Client: The target is endoribonuclease YbeY from Myxococcota: MPFHLSIVRGPHAGLDRADLKVRLEAMMRKRNLEVEEVSFLLTDDKQIHELNREYRGYDKPTDVLAFALTEGDVGPRDTGLLGDVIVSVPTARRQAREAKRPLVDELTMLLAHGLLHLLGYDHATVKEDRVMRAETDVLVAAAELASASKKKKARAPSKKRTVALAIAQRSPGAPPKKAPKKG

The starting minibinder is: MEEGSSFILRLLAAAKSPSLDNREQQEEAIRFLRESGRPKYDALADLIEEIMRSGEPFPVRPYARD

The predicted pose of the binder on its target:
């Protein structure tokens, strides 16, 4: 999955870089972004404030910014580069506290929102806002499931199938086996 | 290293204004992209140079939640 995760202007307590990468990978895969490149940046209020002022004209911080590299009349249309998503960790932490949820869950929602902007979603109308909220929920759910599955694999040893099952798998129409439940 | 992970931000800094005040930033961004040796980064550097020459707006839209 071609994405970059940068964490700057810290320290930022309570961040798990490996878990964030698992979540981002799940969201990218959910949107079939196998070759498209995205940059994710976690930073402070000062940097996101400067970016918001410079590029949107608002002299205030925000929780997330997305800079979409749009198709235009200039240059190659298929660069494979979608853009940047920037999130303020201090603002996300404050919002997570107010929402009474883990910081990582707030960060996941903001990163998902930014990713959808790079994919051309907006929320200028009530209908667009409803669609974007629904799509954000889909990405968040995929990220949370991937995080939970990774943690289960780290706790449980794998159970290997026999060679006989591998031979049976060559038969057309055999359904895929579900992973065993781990306690 | 960390230089590669922020290449789009370097692009945005280069495209912030077509003024002479941004020329050093634009040249640095182009150099960074071309030194990568990747075709998509070379294509992006070509786009920056074309925009610098034409004076057209950079095809980047900023979004926020608010």
């Amino acid at each position: 999955m071609p994405f970059h995760l940068s964490i700057v202007r810290g320290p930022h307590a309570g961040l798990d870089r490996a878990d964030l990468k698992v979540r981002l990978e799940a969201m990218m895969r959910k949107r079939n972004l196998e070759v498209e490149e995205v940059s994710f940046l976690l930073t402070d209020d000062k940097q996101i404030h400067e970016l918001n002022r410079e590029y949107r004209g608002y002299d205030k911080p925000t929780d997330v910014l997305a800079f979409a590299l749009t198709e235009g009349d200039v240059g190659p249309r298929d660069t494979g580069l979608l853009g940047d998503v920037i999130v303020s960790v201090p603002t996300a932490r404050r919002q997570a506290r107010e929402a009474k949820r883990p910081l990582v869950d707030e960060l996941t929602m903001l990163l998902a929102h930014g990713l959808l902007h790079l994919l051309g979603y907006d929320h200028a109308t009530v209908k667009e806002d409803r669609v974007m909220r629904a799509e954000t929920d889909v990405l968040v759910a995929a990220a949370e499931l991937a995080s939970a599955s990774k943690k289960k694999k780290a706790r449980a040893p794998s159970k290997k199938r026999t060679v006989a099952l591998a031979i049976a798998q060559r038969s057309p129409g055999a359904p895929p086996k579900k992973a065993p439940k781990k306690g | 290293m960390e230089e590669g992970s922020s290449f789009i931000l370097r692009l945005l800094a280069a495209a912030k204004s077509p003024s002479l005040d941004n020329r050093e930033q634009q040249e640095e961004a182009i150099r960074f992209l071309r030194e990568s040796g990747r075709p998509k980064y070379d294509a992006l550097a070509d786009l920056i140079e074309e925009i610098m020459r034409s004076g057209e707006p950079f095809p980047v839209r900023p979004y926020a939640r608010d």

Consultant: All structures and effects on binding here are computed estimates, untested by experiment.

Client: For the first step, estimate whether P59M with R65E improves, impairs or maintains binding.

Consultant: It likely impairs predicted binding. Both substitutions sit in binder loops, one removing a rigid proline and the other reversing a charge. Neither version docks reliably, so contacts cannot explain the result. We keep the starting design.

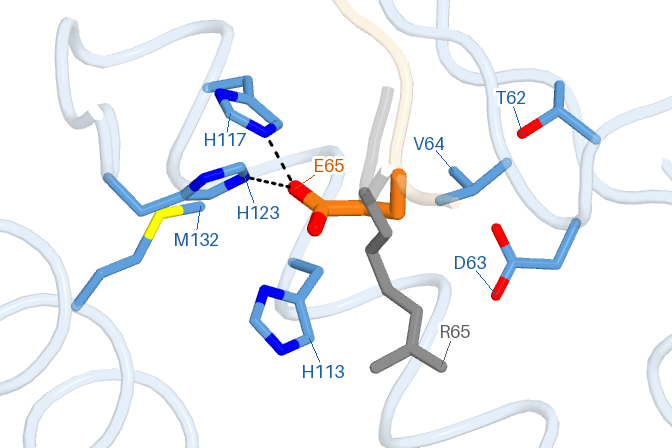
Binder R65E near target D63, V64 and H113, with the old side chain gray, the new one orange and target residues blue. Dashes in these pictures mark polar contacts in a single prediction; only those that persist from model to model count as bonds in the text.

Client: Rate S6T with L9K as positive, negative or null for affinity.

Consultant: Negative, the prediction suggests. Binder loop position 6 gains a methyl group, and a leucine in the first helix becomes charged. The placement is still too uncertain to give a reason, and both are dropped.

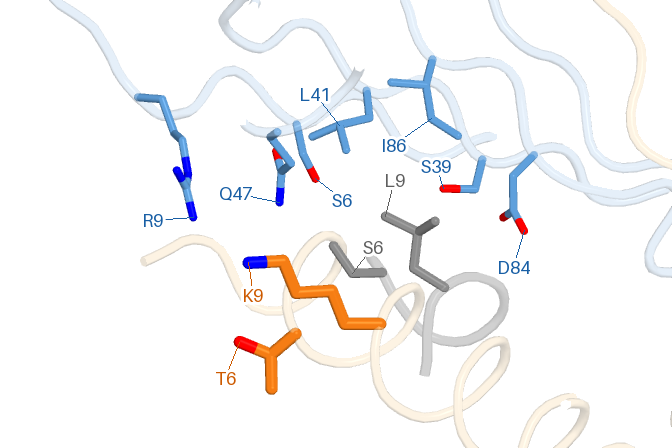
Binder S6T and L9K near target L41, D84 and I86.

Client: Might S6P with P62I make this a weaker binder?

Consultant: Not weaker; it is predicted to be stronger, and a definite pose emerges. Binder P6 rests against target L41 and D84, while I62, in the binder's strand, meets target Y55, R56 and F67. Proline may steady the start of the first helix, and isoleucine suits a strand and supplies a backbone NH that proline lacks. The credit can't be divided, and both go forward.

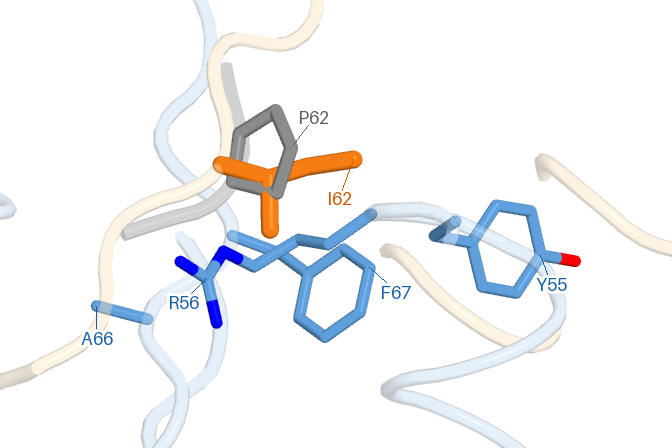
Binder P62I beside target Y55, R56 and F67.

Client: Does the variant with F7L, K40R and L47V lose or gain affinity relative to the best design so far?

Consultant: It gains predicted affinity, and all three stay. In the binder's third helix, K40 forms a salt bridge with target E37 and touches T79. Arginine, with more hydrogen-bond donors, keeps the bridge, bonds to the backbone of target V35 and T79, and lies against G80 and L81. That may be the benefit, though it isn't isolated. Binder L7 contacts target L81 and D84 as F7 does, while V47 gives up target V74 and only grazes T79.

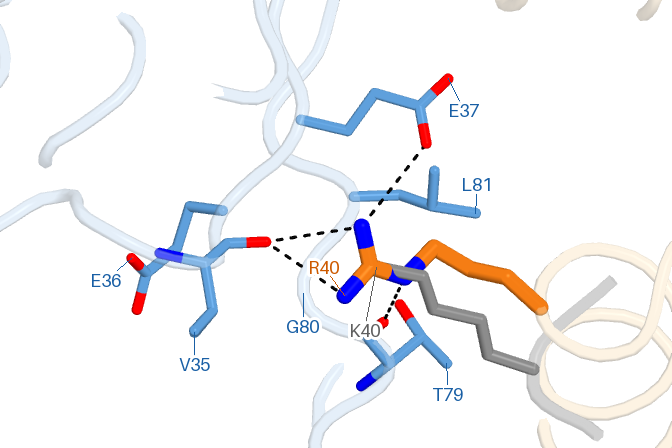
Binder K40R among target V35, E37, T79, G80 and L81.

Client: Do R40Y, L44I and F58L together improve complementarity with the target?

Consultant: No, modelled binding worsens, so they are discarded. Tyrosine has no positive charge for target E37 and loses the arginine's backbone bonds too. Nearby, binder residue 44 moves from target L81 to V74 and T79, and the smaller loop residue L58 loses the hold that F58 has on target L69. New hydrogen bonds from binder P59 to target T70 apparently don't compensate.

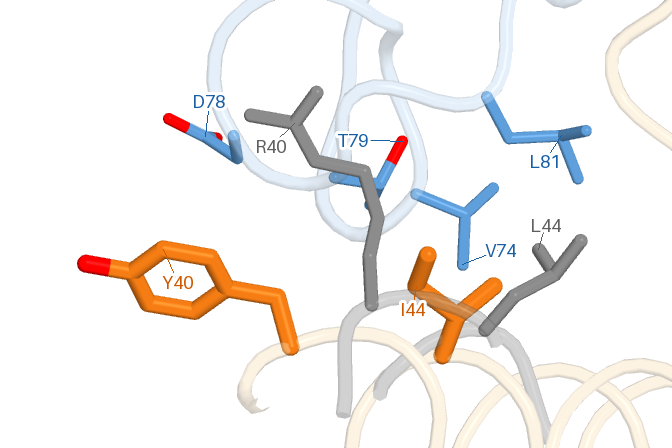
Binder R40Y and L44I near target V74, T79 and L81, with the old binder overlaid on the new pose.

Client: Estimate what R38Y does to binding.

Consultant: It likely impairs predicted binding, so R38 stays. This binder loop arginine also pairs with target E37, whereas tyrosine finds no lasting partner. The pose shifts, and binder R40, Y41 and L44 all lose their packing against target L81. The salt bridge plausibly holds that whole patch in position.

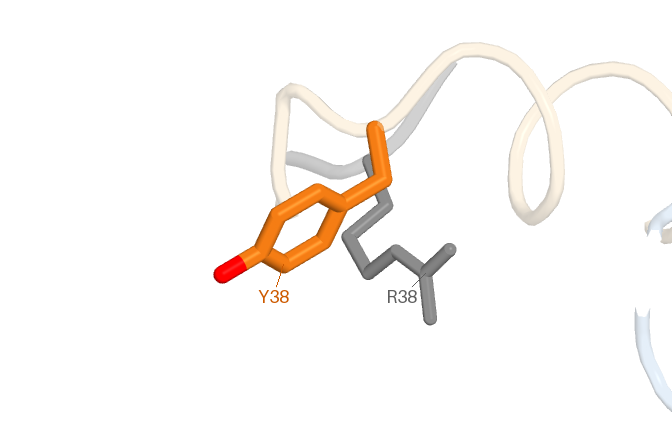
Binder R38Y, with the old binder overlaid on the new pose and no target residue close enough to draw.

Client: How would you rate Y63N for affinity?

Consultant: Negative, by the prediction. Either residue in the binder's strand pairs its backbone with target A66, but the tyrosine ring covers target A68, H117 and D122, while the shorter asparagine reaches only H117. Binder D66 also gains a hydrogen bond to target T62 but comes close to the like-charged D63. Lost ring contact is a likely cost, and Y63 stays.

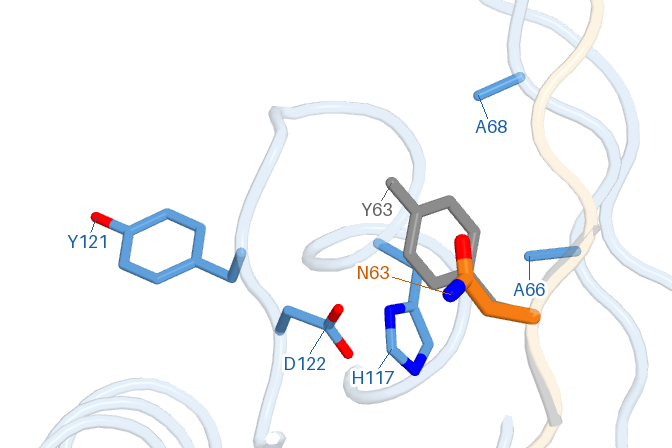
Binder Y63N beside target A66, A68, H117 and D122.

Client: I wonder whether M52A makes it a weaker binder.

Consultant: Not weaker; stronger in the model, and it joins the best design so far. Neither residue at this site in the binder's third helix keeps contact with the target, so the interface doesn't explain it. Alanine favors helices and might help the fold.

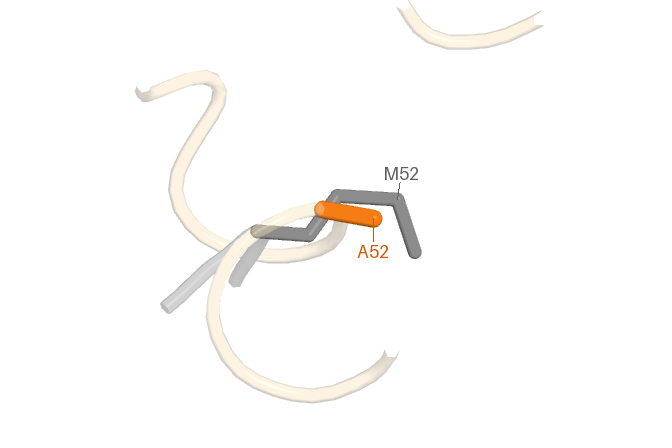
Binder M52A, with no target residue close enough to draw.

Client: Could you tell me whether L9F, I51L and R65D together lose or gain affinity?

Consultant: They lose a great deal of predicted affinity, and none is kept. Binder R65 lies along target V64, M109, L110 and H113 and forms a salt bridge with D63. Aspartate hydrogen-bonds to target H113, H117 and H123, but loses M109 and L110 and puts a negative charge beside D63. That is my main suspect, though binder F9 also trades target Y55 for L41. Binder position 51 stays off the interface.

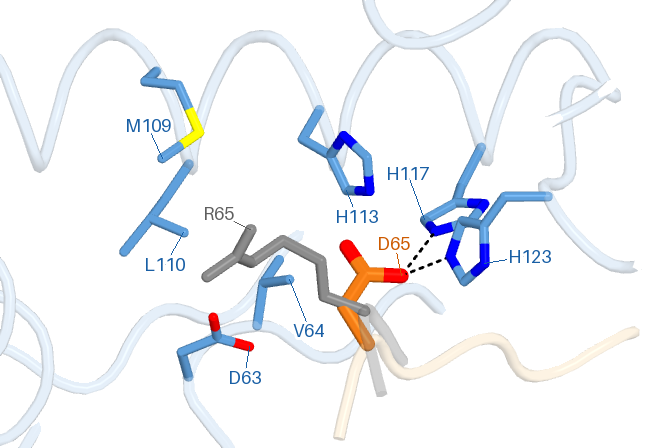
Binder R65D among target D63, M109, L110, H113, H117 and H123.

Client: Does P6R with L12F improve the fit at the interface?

Consultant: No, predicted binding worsens sharply, and both are dropped. Arginine loses the proline's contacts with target L41 and D84, and binder I8 comes away from target G83. In the first helix, F12 touches the same target residues as L12, Y55 and F67. The contacts point toward the lost proline, but the bulkier ring could contribute.

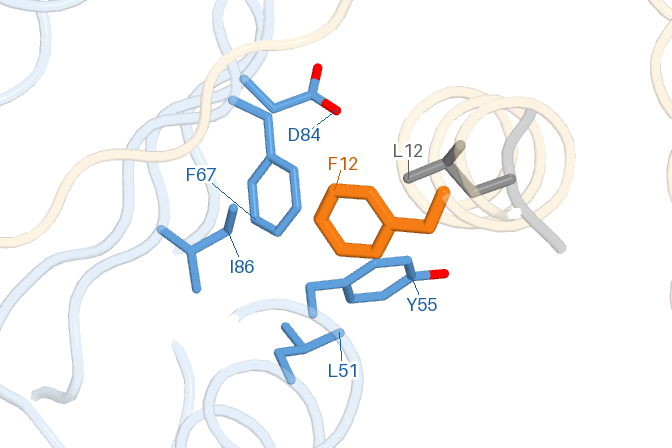
Binder L12F near target L51, Y55 and F67.

Client: Estimate whether R40K with R65K improves, impairs or maintains binding.

Consultant: It likely impairs modelled binding, so both arginines stay. Binder K40 keeps the bridge to target E37 but loses the bond to the T79 backbone. Binder K65 keeps the arginine's packing but loses the bridge to target D63, and neighboring A64 loses its bond to target H123. Positive charge alone seems insufficient; arginine's reach and branched tip may matter at one site or both.

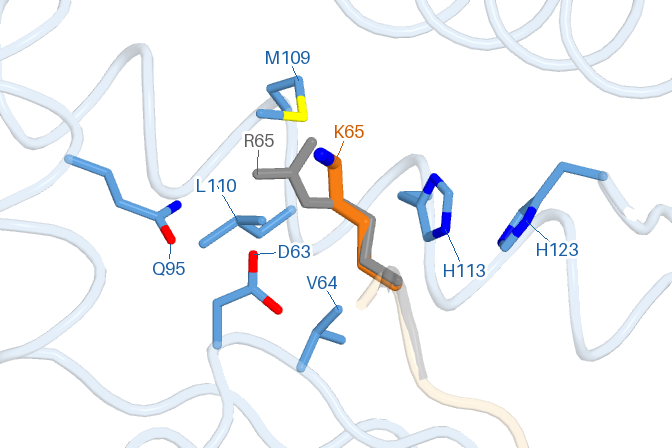
Binder R65K among target D63, V64, M109, L110 and H113.

Client: Rate P6S with V47L for affinity.

Consultant: Strongly negative in the prediction, and neither is kept. Serine still touches target D84 but loses L41, and binder L7 loses its backbone hydrogen bond to D84. Binder residue 47 touches target V74 either way. This fits the idea that proline positions the helix start, although position 6 never changes alone.

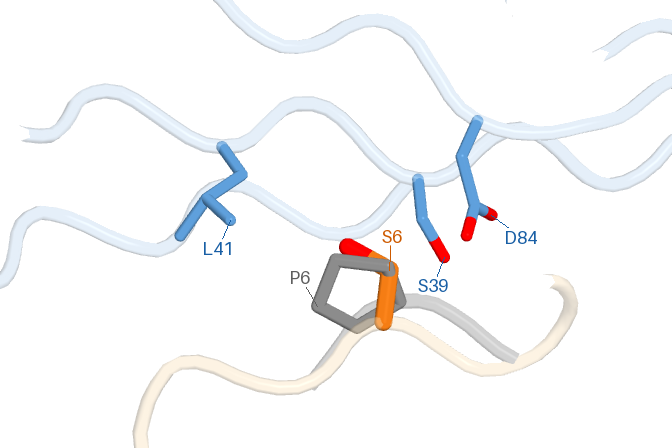
Binder P6S beside target S39, L41 and D84.

Client: Would E2S with I8V make it a weaker binder?

Consultant: Not weaker; it is expected to bind more strongly, and both go forward. Binder position 2, in the opening loop, has no persistent contact either way. In the first helix, the slightly smaller V8 keeps the isoleucine's contacts with target F67, L69, G83 and D84, including the backbone bond to D84. These unchanged contacts leave the gain unexplained.

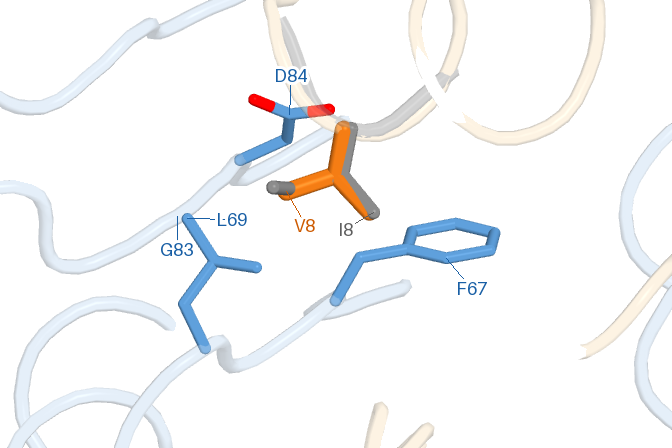
Binder I8V among target F67, L69, G83 and D84.

Client: Does the variant with L9V and R61G lose or gain affinity?

Consultant: It gains in the prediction and becomes the best design so far. Binder V9 gives up target I86 but keeps L51, F67 and the backbone bond to D84. In the binder's strand, G61 loses the arginine's salt bridge to target E71 while retaining backbone pairing with A68. Binder Y63 now hydrogen-bonds to target E71 and leaves A68, and V47 meets target R77. Smaller side chains may let the surfaces settle together, but neither substitution is isolated.

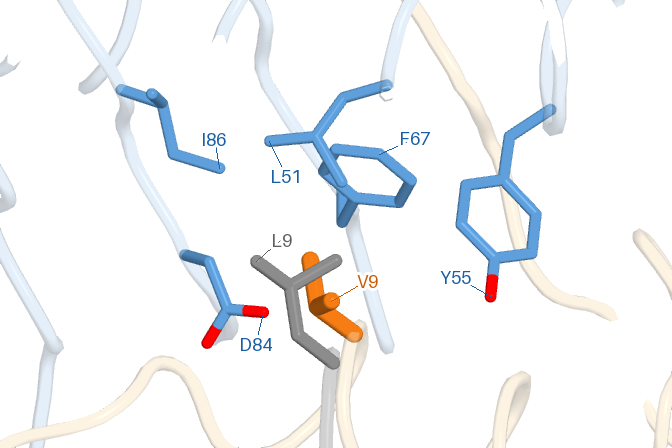
Binder L9V near target L51, F67, D84 and I86.

Client: Do A13E, L44T and I62N improve complementarity?

Consultant: No, predicted binding worsens greatly, and the binder no longer has a dependable placement. Beforehand, binder A13 brushes target Y55, L44 meets T79 and L81, and I62 meets Y55, R56 and F67. All three become polar or charged beside largely nonpolar surfaces, which probably undermines the packing. None is kept.

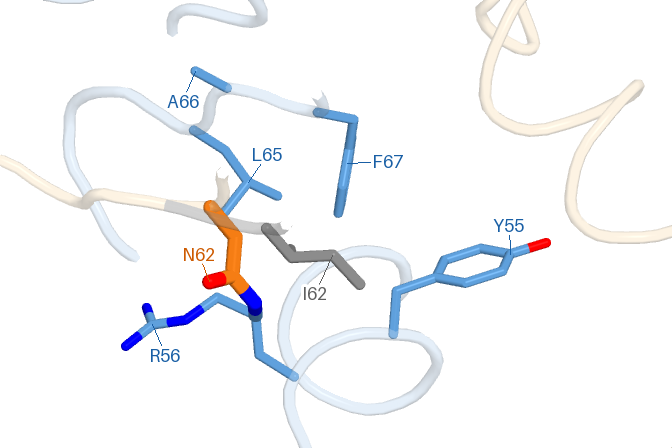
Binder I62N beside target Y55, R56 and F67.

Client: Which design is best overall?

Consultant: The one from the L9V and R61G step, which has a confidently modelled interface and is predicted to bind far better than the start: MSEGSPLVVRLLAAAKSPSLDNREQQEEAIRFLRESGRPRYDALADVIEEIARSGEPFPVGIYARD

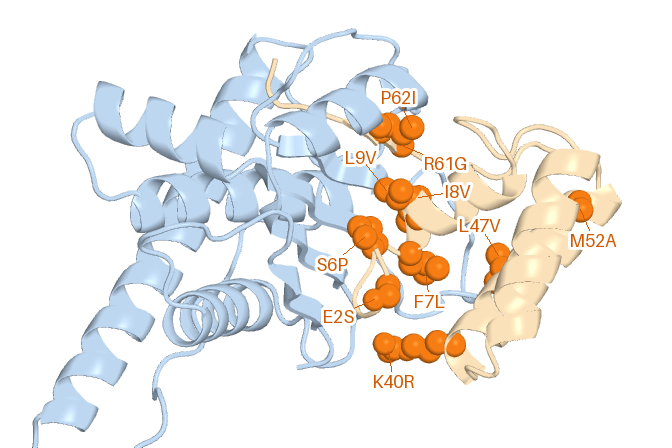
The final complex, with the target pale blue, the binder pale orange and side chains that differ from the start as orange spheres.

Client: What does this target want from a binder?

Consultant: The predictions favor nonpolar side chains of modest size against target L41, L51, Y55, F67 and L81, supplied by binder P6, L7, V8, V9, L12, L44 and I62. The backbone of binder residues 7 to 9 hydrogen-bonds to target D84. Binder G61 and Y63 pair as a strand with target A68 and A66, with the tyrosine ring against H117 and D122.

They also favor arginine at binder positions 38 and 40 for target E37, and at 65 for target D63 and the adjoining nonpolar surface. They disfavor tyrosine at binder 38, asparagine at 63 and, on the evidence of combined substitutions, replacing P6, R40 or R65 or making the nonpolar contacts polar.